# A Nanobody at the Helical Face of an Hpt Domain

The target, an Hpt domain-containing protein from Rhodocyclales: MPREPAPAPIESAVHFDPAALRHDLFDSTTALFNVLHTVHPWLADIRGQLRGAVDAGDTASIATICHKLRGGLAQLRASAAVDLVRQLEAACKADLNATLASDNSELLELEAELEALSAELAQFLALR

The starting nanobody: EVQLVESGGGLVQAGGSLRLSCVASGINIEDNLLAWYRQPPGNERDWVATIYDDNTFYADSVKGRFTVSRDNAKNTLYLQMNSLEPEDTATYYCWDFFNFIWGQGTLVTVSS

Here is the predicted structure of the unmutated complex.
């Protein structure tokens, strides 16, 4: 019978660091997967909030959403996403009354990274 | 800033119940990812339960006996512990994922 591929090791993620997160959870693999099960829908929800705030031209809300994103992304060790969200947050805070363009390059880059992170979380969660 | 304060620990007989509280300040718990951990004497801190929105998760050792919940109006997280056993003896900590902040802990002692 053909050999089925082994599941990916827990530490082989590209867009976040599950090994570091597991360490922060006192090396509990059960806690890691339960947190990731919770984080994945949170990420989907907050991505929608971000796009909604952009479409509404509500730069103050964008800044608030970026602040919350940065905290959660930092805990995941999602360093590329952290760098992007920090840049966008700073740009929004520089002028809360300015409207962020819906095709702003920093925004689109952040959204692409968050989409990739969300897909990787789903793939990771499928391993259990 | 953000603070988490646990209470409700104490001495209880095996088979008994306790409800722990974790009062949050500086954040709104409704939108947070919160967890309970415990540290038995002489051991490492172990995960107990997690809540986000209405989704709850439990360690196998407490499933069916413990219930995590929240009261958004009081900005308070709860852990209802039923059918307590001596191995549930530990300091119980409230934890906030997004801010990576712990409470001070509350001691639960279950006597046989």
């Amino acid at each position: 019978m053909p050999r089925e591929p082994a599941p990916a090791p827990i530490e082989s993620a590209v867009h976040f660091d599950p090994a570091a997160l597991r360490h922060d959870l006192f090396d509990s693999t059960t806690a890691l997967f339960n947190v990731l099960h919770t984080v994945h829908p949170w990420l989907a929800d907050i991505r929608g909030q971000l796009r909604g705030a952009v479409d509404a031209g509500d730069t103050a809300s964008i800044a608030t959403i970026c602040h919350k994103l940065r905290g959660g992304l930092a805990q995941l060790r999602a360093s590329a996403a952290v760098d992007l969200v920090r840049q966008l947050e700073a740009a929004c805070k520089a002028d809360l009354n300015a409207t962020l363009a819906s095709d702003n390059s920093e925004l689109l880059e952040l959204e692409a990274e968050l989409e990739a992170l969300s897909a990787e979380l789903a793939q990771f969660l499928a391993l259990r | 800033e953000v603070q988490l304060v646990e209470s409700g620990g104490g001495l209880v007989q095996a088979g008994g119940s306790l409800r722990l509280s974790c009062v949050a300040s500086g954040i709104n718990i409704e939108d947070n990812l919160l967890a309970w951990y415990r540290q038995p004497p002489g051991n490492e801190r172990d995960w107990v339960a997690t809540i986000y929105d209405d989704n709850t998760f439990y360690a196998d050792s407490v499933k069916g006996r413990f219930t995590v919940s929240r009261d958004n109006a009081k900005n308070t997280l709860y852990l209802q512990m039923n059918s307590l056993e001596p191995e549930d003896t530990a300091t119980y900590y409230c934890w906030d994922f997004f801010n990576f902040i712990w409470g001070q802990g509350t001691l639960v002692t279950v006597s046989s």

The site is mostly helical. Target residues V35, T38, V39 and W42 form a largely nonpolar surface beside G71 and G72, with D24, D45, K68 and Q75 offering polar partners. Numbering runs sequentially along each chain rather than by an antibody scheme. All structures and binding outcomes here are computed, not measured.

Every swap is in the binder. Each variant is built on and compared with the incumbent, the best design so far, and its swaps are kept only if it takes over that role.

## The loops around target W42 and Q75

The first variant is D31G/Y52F/Y58H. In CDR1, D31 grazes target K68; in CDR2, Y52 rests on target W42 and Y58 has no stable partner. This form is predicted to grip the target about as tightly as the start, which remains the incumbent. Its pose is uncertain, so the tie is weak evidence that these side chains are dispensable.

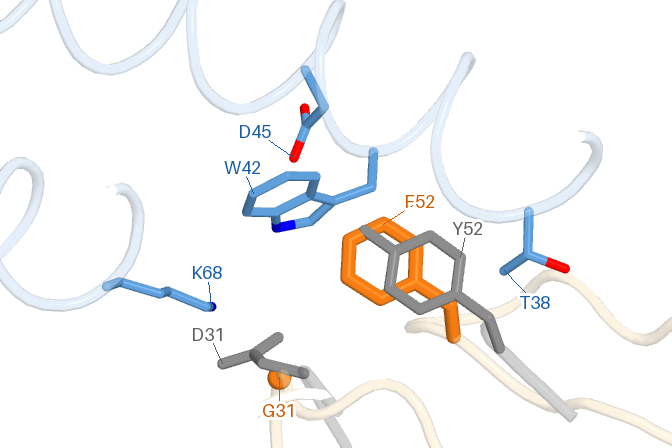
Y52F and D31G near target T38, W42, D45 and K68, with old side chains in gray, new ones in orange and target residues in blue. In every panel, a dashed line is a polar contact in that particular model; the description keeps to bonds found in a majority of the models.

Y52M/F97Y replaces the ring against target W42 and adds a hydroxyl to F97 of CDR3, which lies among target V35, V39, G72, Q75 and L76. The computed consequence for complex formation is a loss. No reliable pose emerges. A hydroxyl may be unwelcome in such nonpolar surroundings, but the methionine could also be responsible.

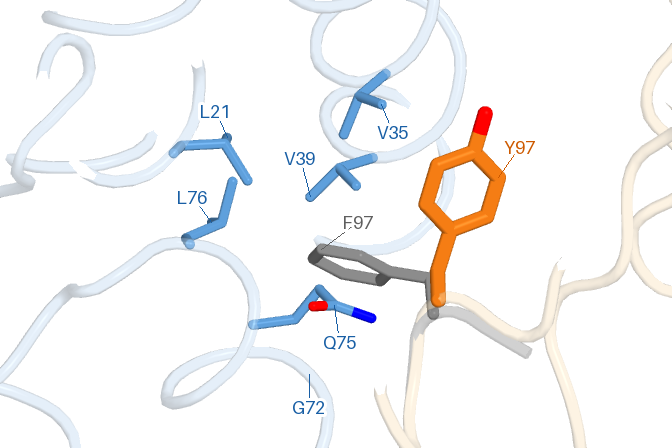
F97Y among target L21, V35, V39, G72, Q75 and L76.

N32Y/L33I/F100N alters a CDR1 asparagine with no lasting contact, a leucine against target T38, and a CDR3 ring against target D24 and Q75. This binder is predicted to outbind the incumbent and replaces it. I33 meets target W42, N100 hydrogen-bonds to target D24, and framework Y37 reaches target A31, while Y32 remains unpartnered. An amide plausibly suits an aspartate neighbor better than a phenyl ring does, though the three swaps share the credit.

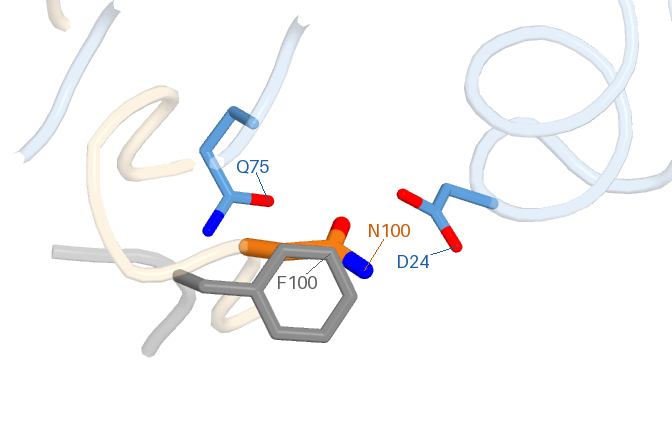
F100N beside target D24 and Q75.

D31P/F98L changes two residues that meet target K68. D31 now forms a salt bridge with it, while F98 also touches target W42 and G72 and makes a backbone hydrogen bond to Q75. The prediction reads as probably no real difference in affinity. P31 has no partner, L98 touches target G71, and binder Y37 leaves target A31. In possible compensation, binder Y32 picks up target K68 and Y52 hydrogen-bonds to target D45.

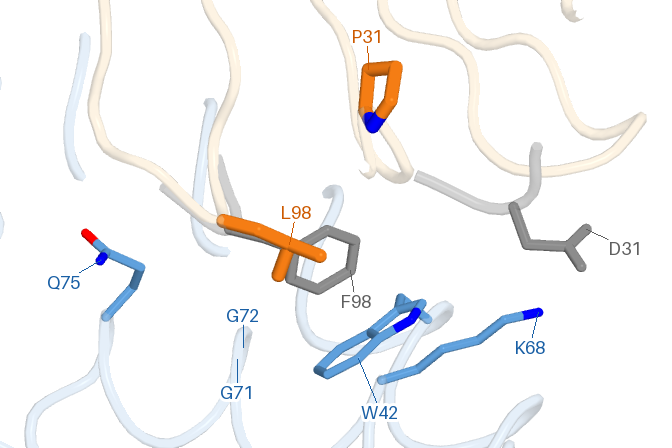
F98L and D31P with target W42, K68, G71, G72 and Q75.

Y52V shortens the CDR2 residue lying against target W42 and D45. Placed in the incumbent, it shifts predicted binding unfavorably. Valine still touches W42 but no longer reaches D45, and binder F98 loses its backbone bond to target Q75. The position appears to need more reach than a small branched side chain provides.

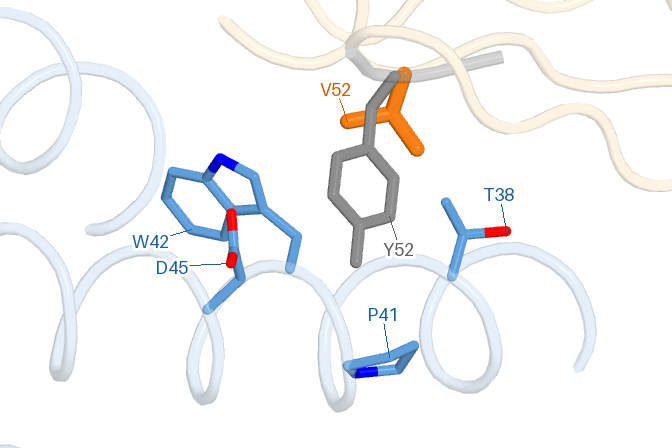
Y52V near target T38, P41, W42 and D45.

## CDR3 and its neighbors

I33Y/W95V enlarges the residue against target W42 and shrinks the CDR3 tryptophan that covers target L25 and V35. In short, much worse binding is expected. The complex has no dependable pose. Crowding at position 33 and a cavity at 95 are both plausible, and this pair cannot separate them.

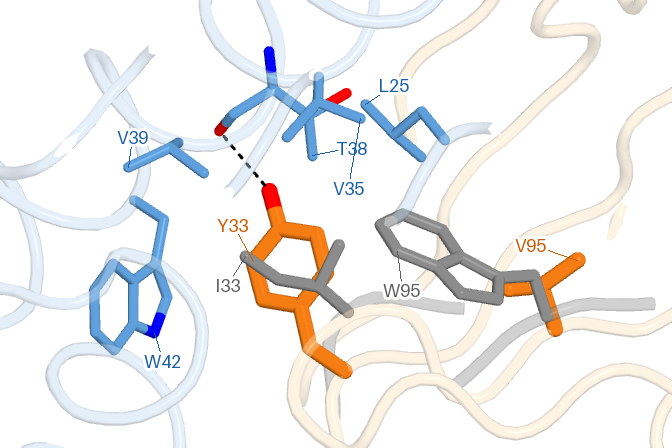
I33Y and W95V with target L25, V35, T38, V39 and W42.

N100V removes the amide that hydrogen-bonds to target D24. This form is predicted to hold the target less tightly. Its placement is unresolved, but valine's side chain cannot donate a hydrogen bond, which probably makes it a poor neighbor for the carboxylate.

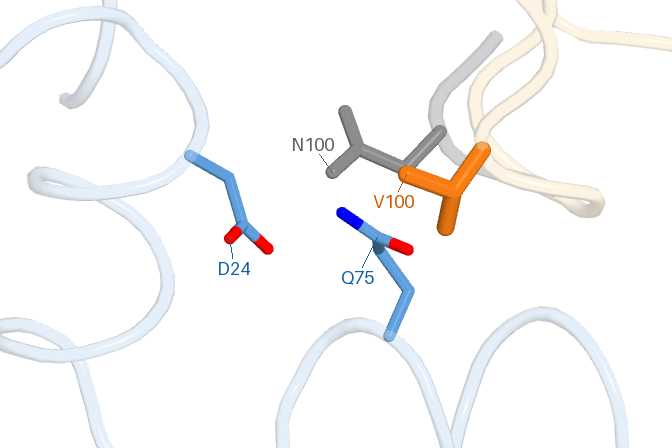
N100V beside target D24 and Q75.

N99Q lengthens a CDR3 residue that only brushes target Q75. For complex formation, the computed result is essentially no difference. Glutamine makes the same glancing contact, suggesting that an extra methylene finds nothing useful here.

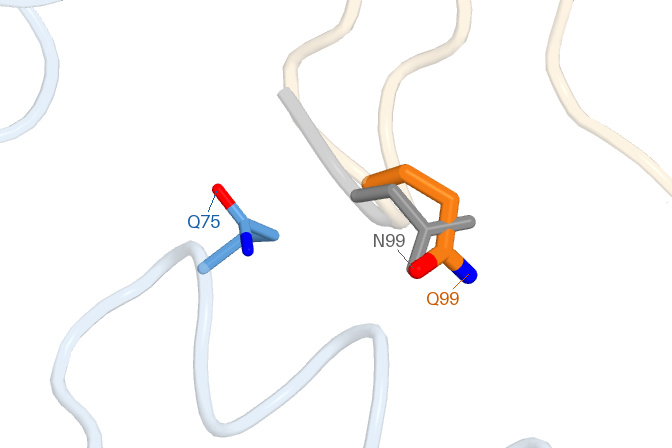
N99Q beside target Q75.

F97L/F98Y changes adjacent rings: F97 lies against target V39, G72, Q75 and L76, and F98 against target W42, K68 and G72. This binder is predicted to underperform the incumbent by a wide margin. No pose can be trusted. Leucine may underfill the space at 97, or tyrosine may be too long beside the target helix.

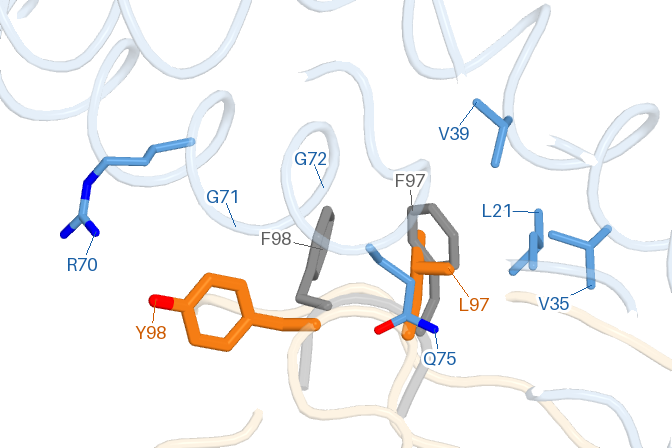
F98Y and F97L with target L21, V35, V39, R70, G71, G72 and Q75.

D31S/I33V/N99G trims three residues, which respectively form the salt bridge to target K68, touch target W42 and skim target Q75. The modelled effect is probably a large loss in affinity. Without a settled pose the cause is open: less charge, less nonpolar bulk and a more flexible CDR3 could each contribute.

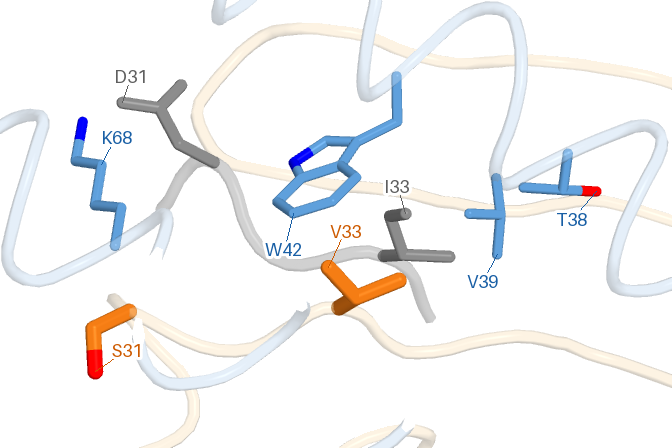
I33V and D31S near target T38, V39, W42 and K68.

F57Y/F97V adds a hydroxyl to a CDR2 ring in light contact with target T38 and P41, and removes the ring beside target V39, G72, Q75 and L76. In the incumbent, the pair shifts predicted binding very unfavorably. The pose is again indeterminate. Suspicion falls on F97V, since every variant replacing F97 has fared worse, though always with a second swap present.

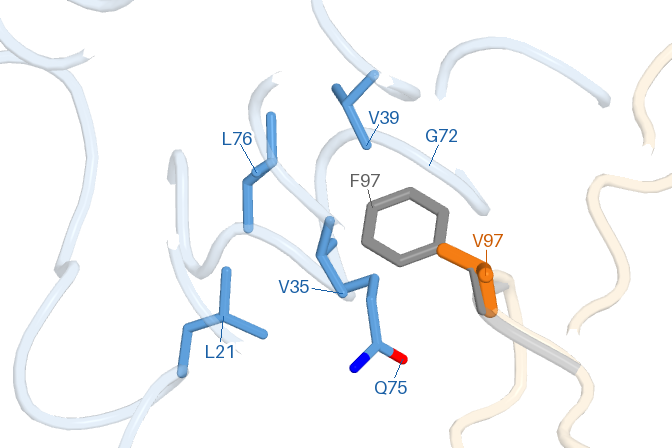
F97V among target L21, V35, V39, G72, Q75 and L76.

N100T puts a different small polar residue in place of the asparagine bonded to target D24. In brief, binding is expected to be worse. Threonine hydrogen-bonds to target Q75 instead, and binder F98 loses its backbone bond to that residue, although Y52 gains a bond to target D45. Polarity alone seems insufficient; like valine, threonine is β-branched and may fit this loop less well than asparagine.

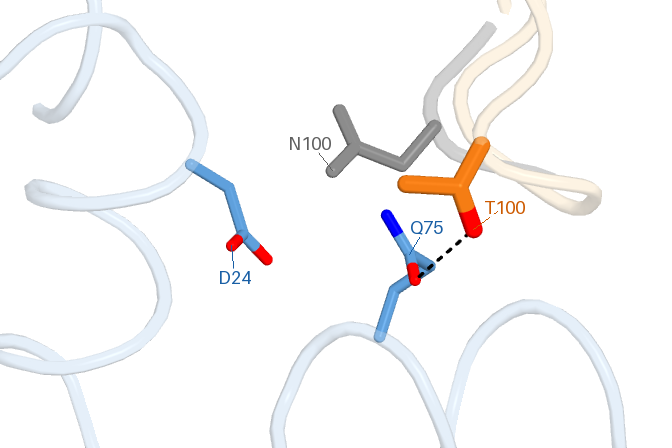
N100T beside target D24 and Q75.

## Around target P41 and K68

N55Y places a ring at a CDR2 position with no regular target contact. This form is predicted to grip the target more tightly and becomes the incumbent. Binder Y55 and Y52 both settle against target P41, and framework W47 meets target T30 and A31. Binder F98 gives up its bond to target Q75, and N100 its close fit against target D24. Aromatic faces pair well with proline rings, which likely explains the net gain.

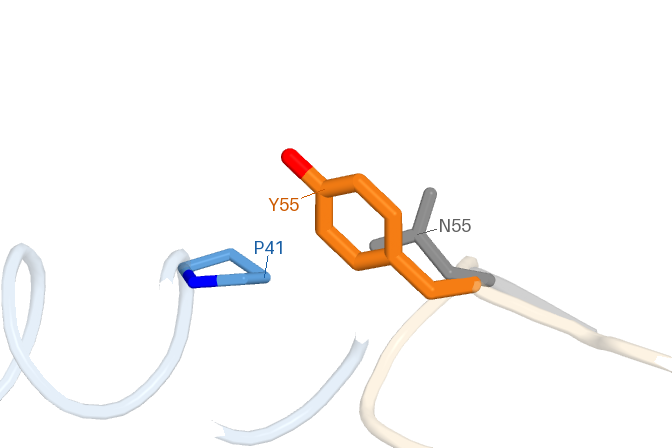
N55Y at target P41, with the old binder laid onto the new pose.

N28T/F98I changes a CDR1 residue with no stable partner and the ring now touching target W42 and G72. The computed consequence for the complex is a large gain, making this the new incumbent. I98 reaches target W42, K68, G71 and G72, and binder Y32 joins it at K68, while F97 leaves target L76. Glycines expose the helix backbone, and a compact branched residue may nestle there better than a ring. T28 remains unpartnered, so I98 is the likelier cause, though it is not tested alone.

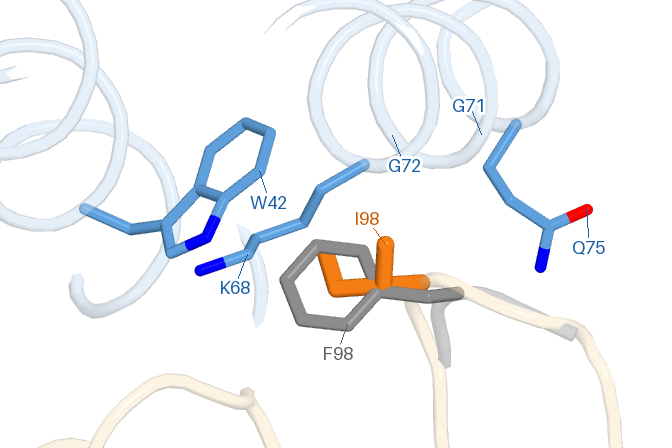
F98I with target W42, K68, G71, G72 and Q75.

D31P now comes alone, at a residue that makes a salt bridge to target K68 and a backbone hydrogen bond to target W42. This binder is predicted to fall far short of the incumbent. Proline keeps only a faint contact with K68 and the pose shifts: framework Y37 and W47 lose their hold on target F26, T30 and A31, though Y37 finds A31 and other contacts form. The swap was tolerated earlier alongside F98L, so D31's value seems to depend on the surrounding residues and pose.

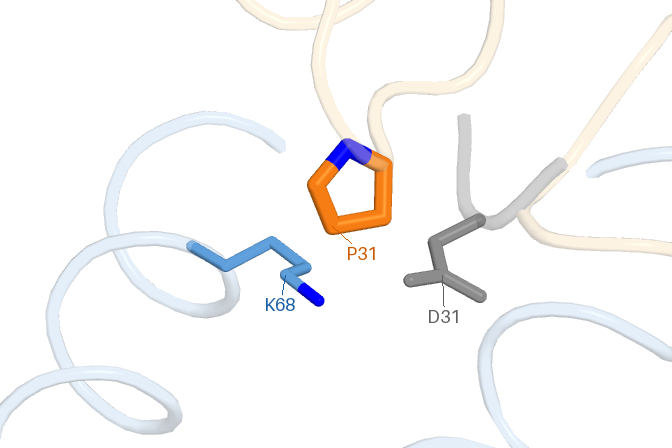
D31P beside target K68.

## CDR2 and the helix bearing target T38

Y52W enlarges a residue that now touches target T38, P41 and W42 and hydrogen-bonds to D45. The prediction points to a probable large loss in affinity. No credible pose is found. The indole may be too broad for this space, and it lacks tyrosine's hydroxyl for D45.

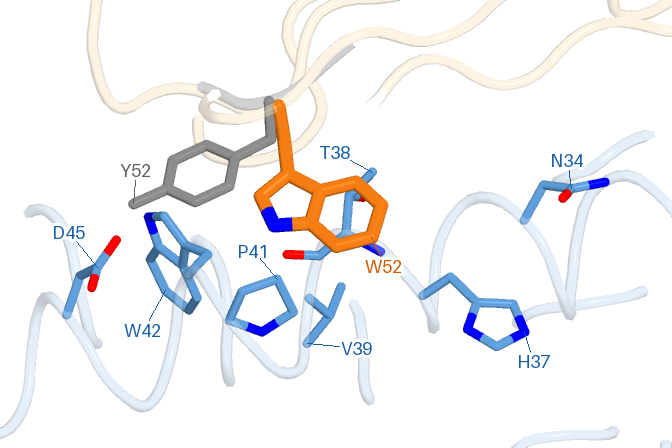
Y52W laid onto the earlier design's pose, with target N34, H37, T38, V39, P41, W42 and D45.

Y52R/Y55A/F57M removes three CDR2 rings: the same Y52, Y55 on target P41, and F57 along target N34, H37 and T38. Introduced into the incumbent, these swaps shift predicted binding sharply for the worse. R52 keeps target W42 and forms a salt bridge with D45, but A55 loses contact and M57 retains only H37. CDR3 contacts also rearrange. One ion pair apparently cannot repay so much lost aromatic surface.

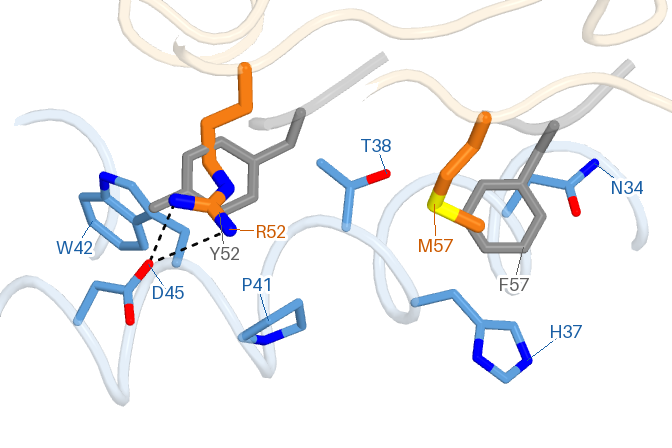
Y52R and F57M with target N34, H37, T38, P41, W42 and D45.

Y32S/I33L/I98F changes Y32 at target K68, I33 at target T38, V39 and W42, and I98 at target W42, K68, G71 and G72. The short version is that far weaker binding is expected. S32 has no partner, L33 misses V39, and F98 misses K68 and G71. Binder Y37, W47 and Y52 also shed contacts. Leucine and isoleucine have the same mass, so shape may matter at 33, but the loss cannot be assigned to one swap.

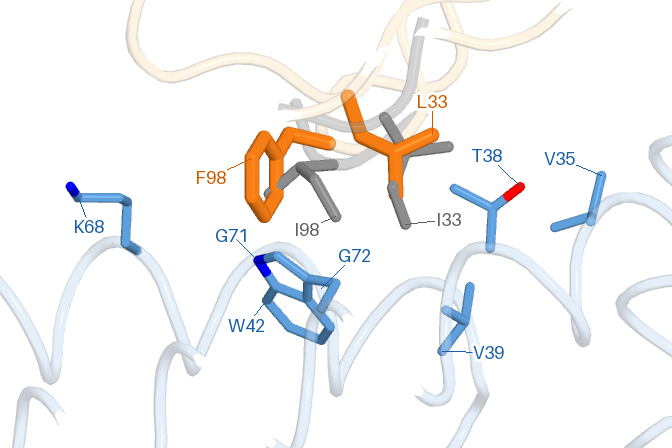
I98F and I33L with target V35, T38, V39, W42, K68, G71 and G72.

T56I/F57Y/N99D alters two residues without stable contacts, along with F57 against target N34, H37 and T38. This form is predicted to grip the target more tightly and becomes the incumbent. Y57 keeps the same three partners, and I56 and D99 gain none, so the contacts do not explain the improvement. The result does add to the suspicion that F97V caused the earlier loss with F57Y.

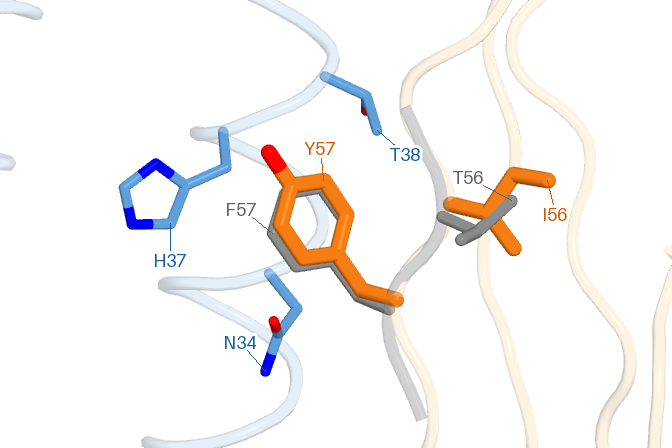
F57Y and T56I near target N34, H37 and T38.

## What the target asks of a binder

The best design overall carries N28T/N32Y/L33I/N55Y/T56I/F57Y/F98I/N99D/F100N. Its modelled interface is confident, and it is predicted to bind far better than the start.

Its sequence: EVQLVESGGGLVQAGGSLRLSCVASGITIEDYILAWYRQPPGNERDWVATIYDDYIYYADSVKGRFTVSRDNAKNTLYLQMNSLEPEDTATYYCWDFIDNIWGQGTLVTVSS

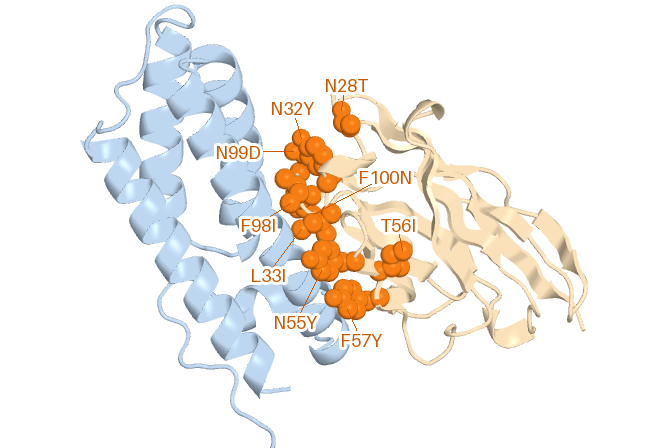
The whole final complex, with the target in pale blue, the binder in pale orange and side chains that differ from the start as orange spheres.

The predictions favor a nonpolar center with closely matched shapes. Binder F97 covers target L21, V35, V39 and Q75, and its backbone bonds to Q75. Isoleucines at binder positions 33 and 98 flank target W42, with I98 extending over G71 and G72. Binder W95 covers target L25, while framework Y37, R45 and W102 gather around target F26.

Along the helix from target N34 to D45, the predictions favor aromatic CDR2 residues: Y52 against W42 with a hydrogen bond to D45, Y55 on P41, and a ring at 57. At the margins they favor binder D31 and Y32 near target K68, and asparagine over valine or threonine at 100, although N100 ends up against target Q75 rather than D24.

The changes to avoid, by these predictions, are valine or tryptophan at binder position 52, proline at 31 in the final pose, and stripping the CDR2 rings together. Replacing F97 or W95 also looks risky, though that evidence comes only from combined swaps.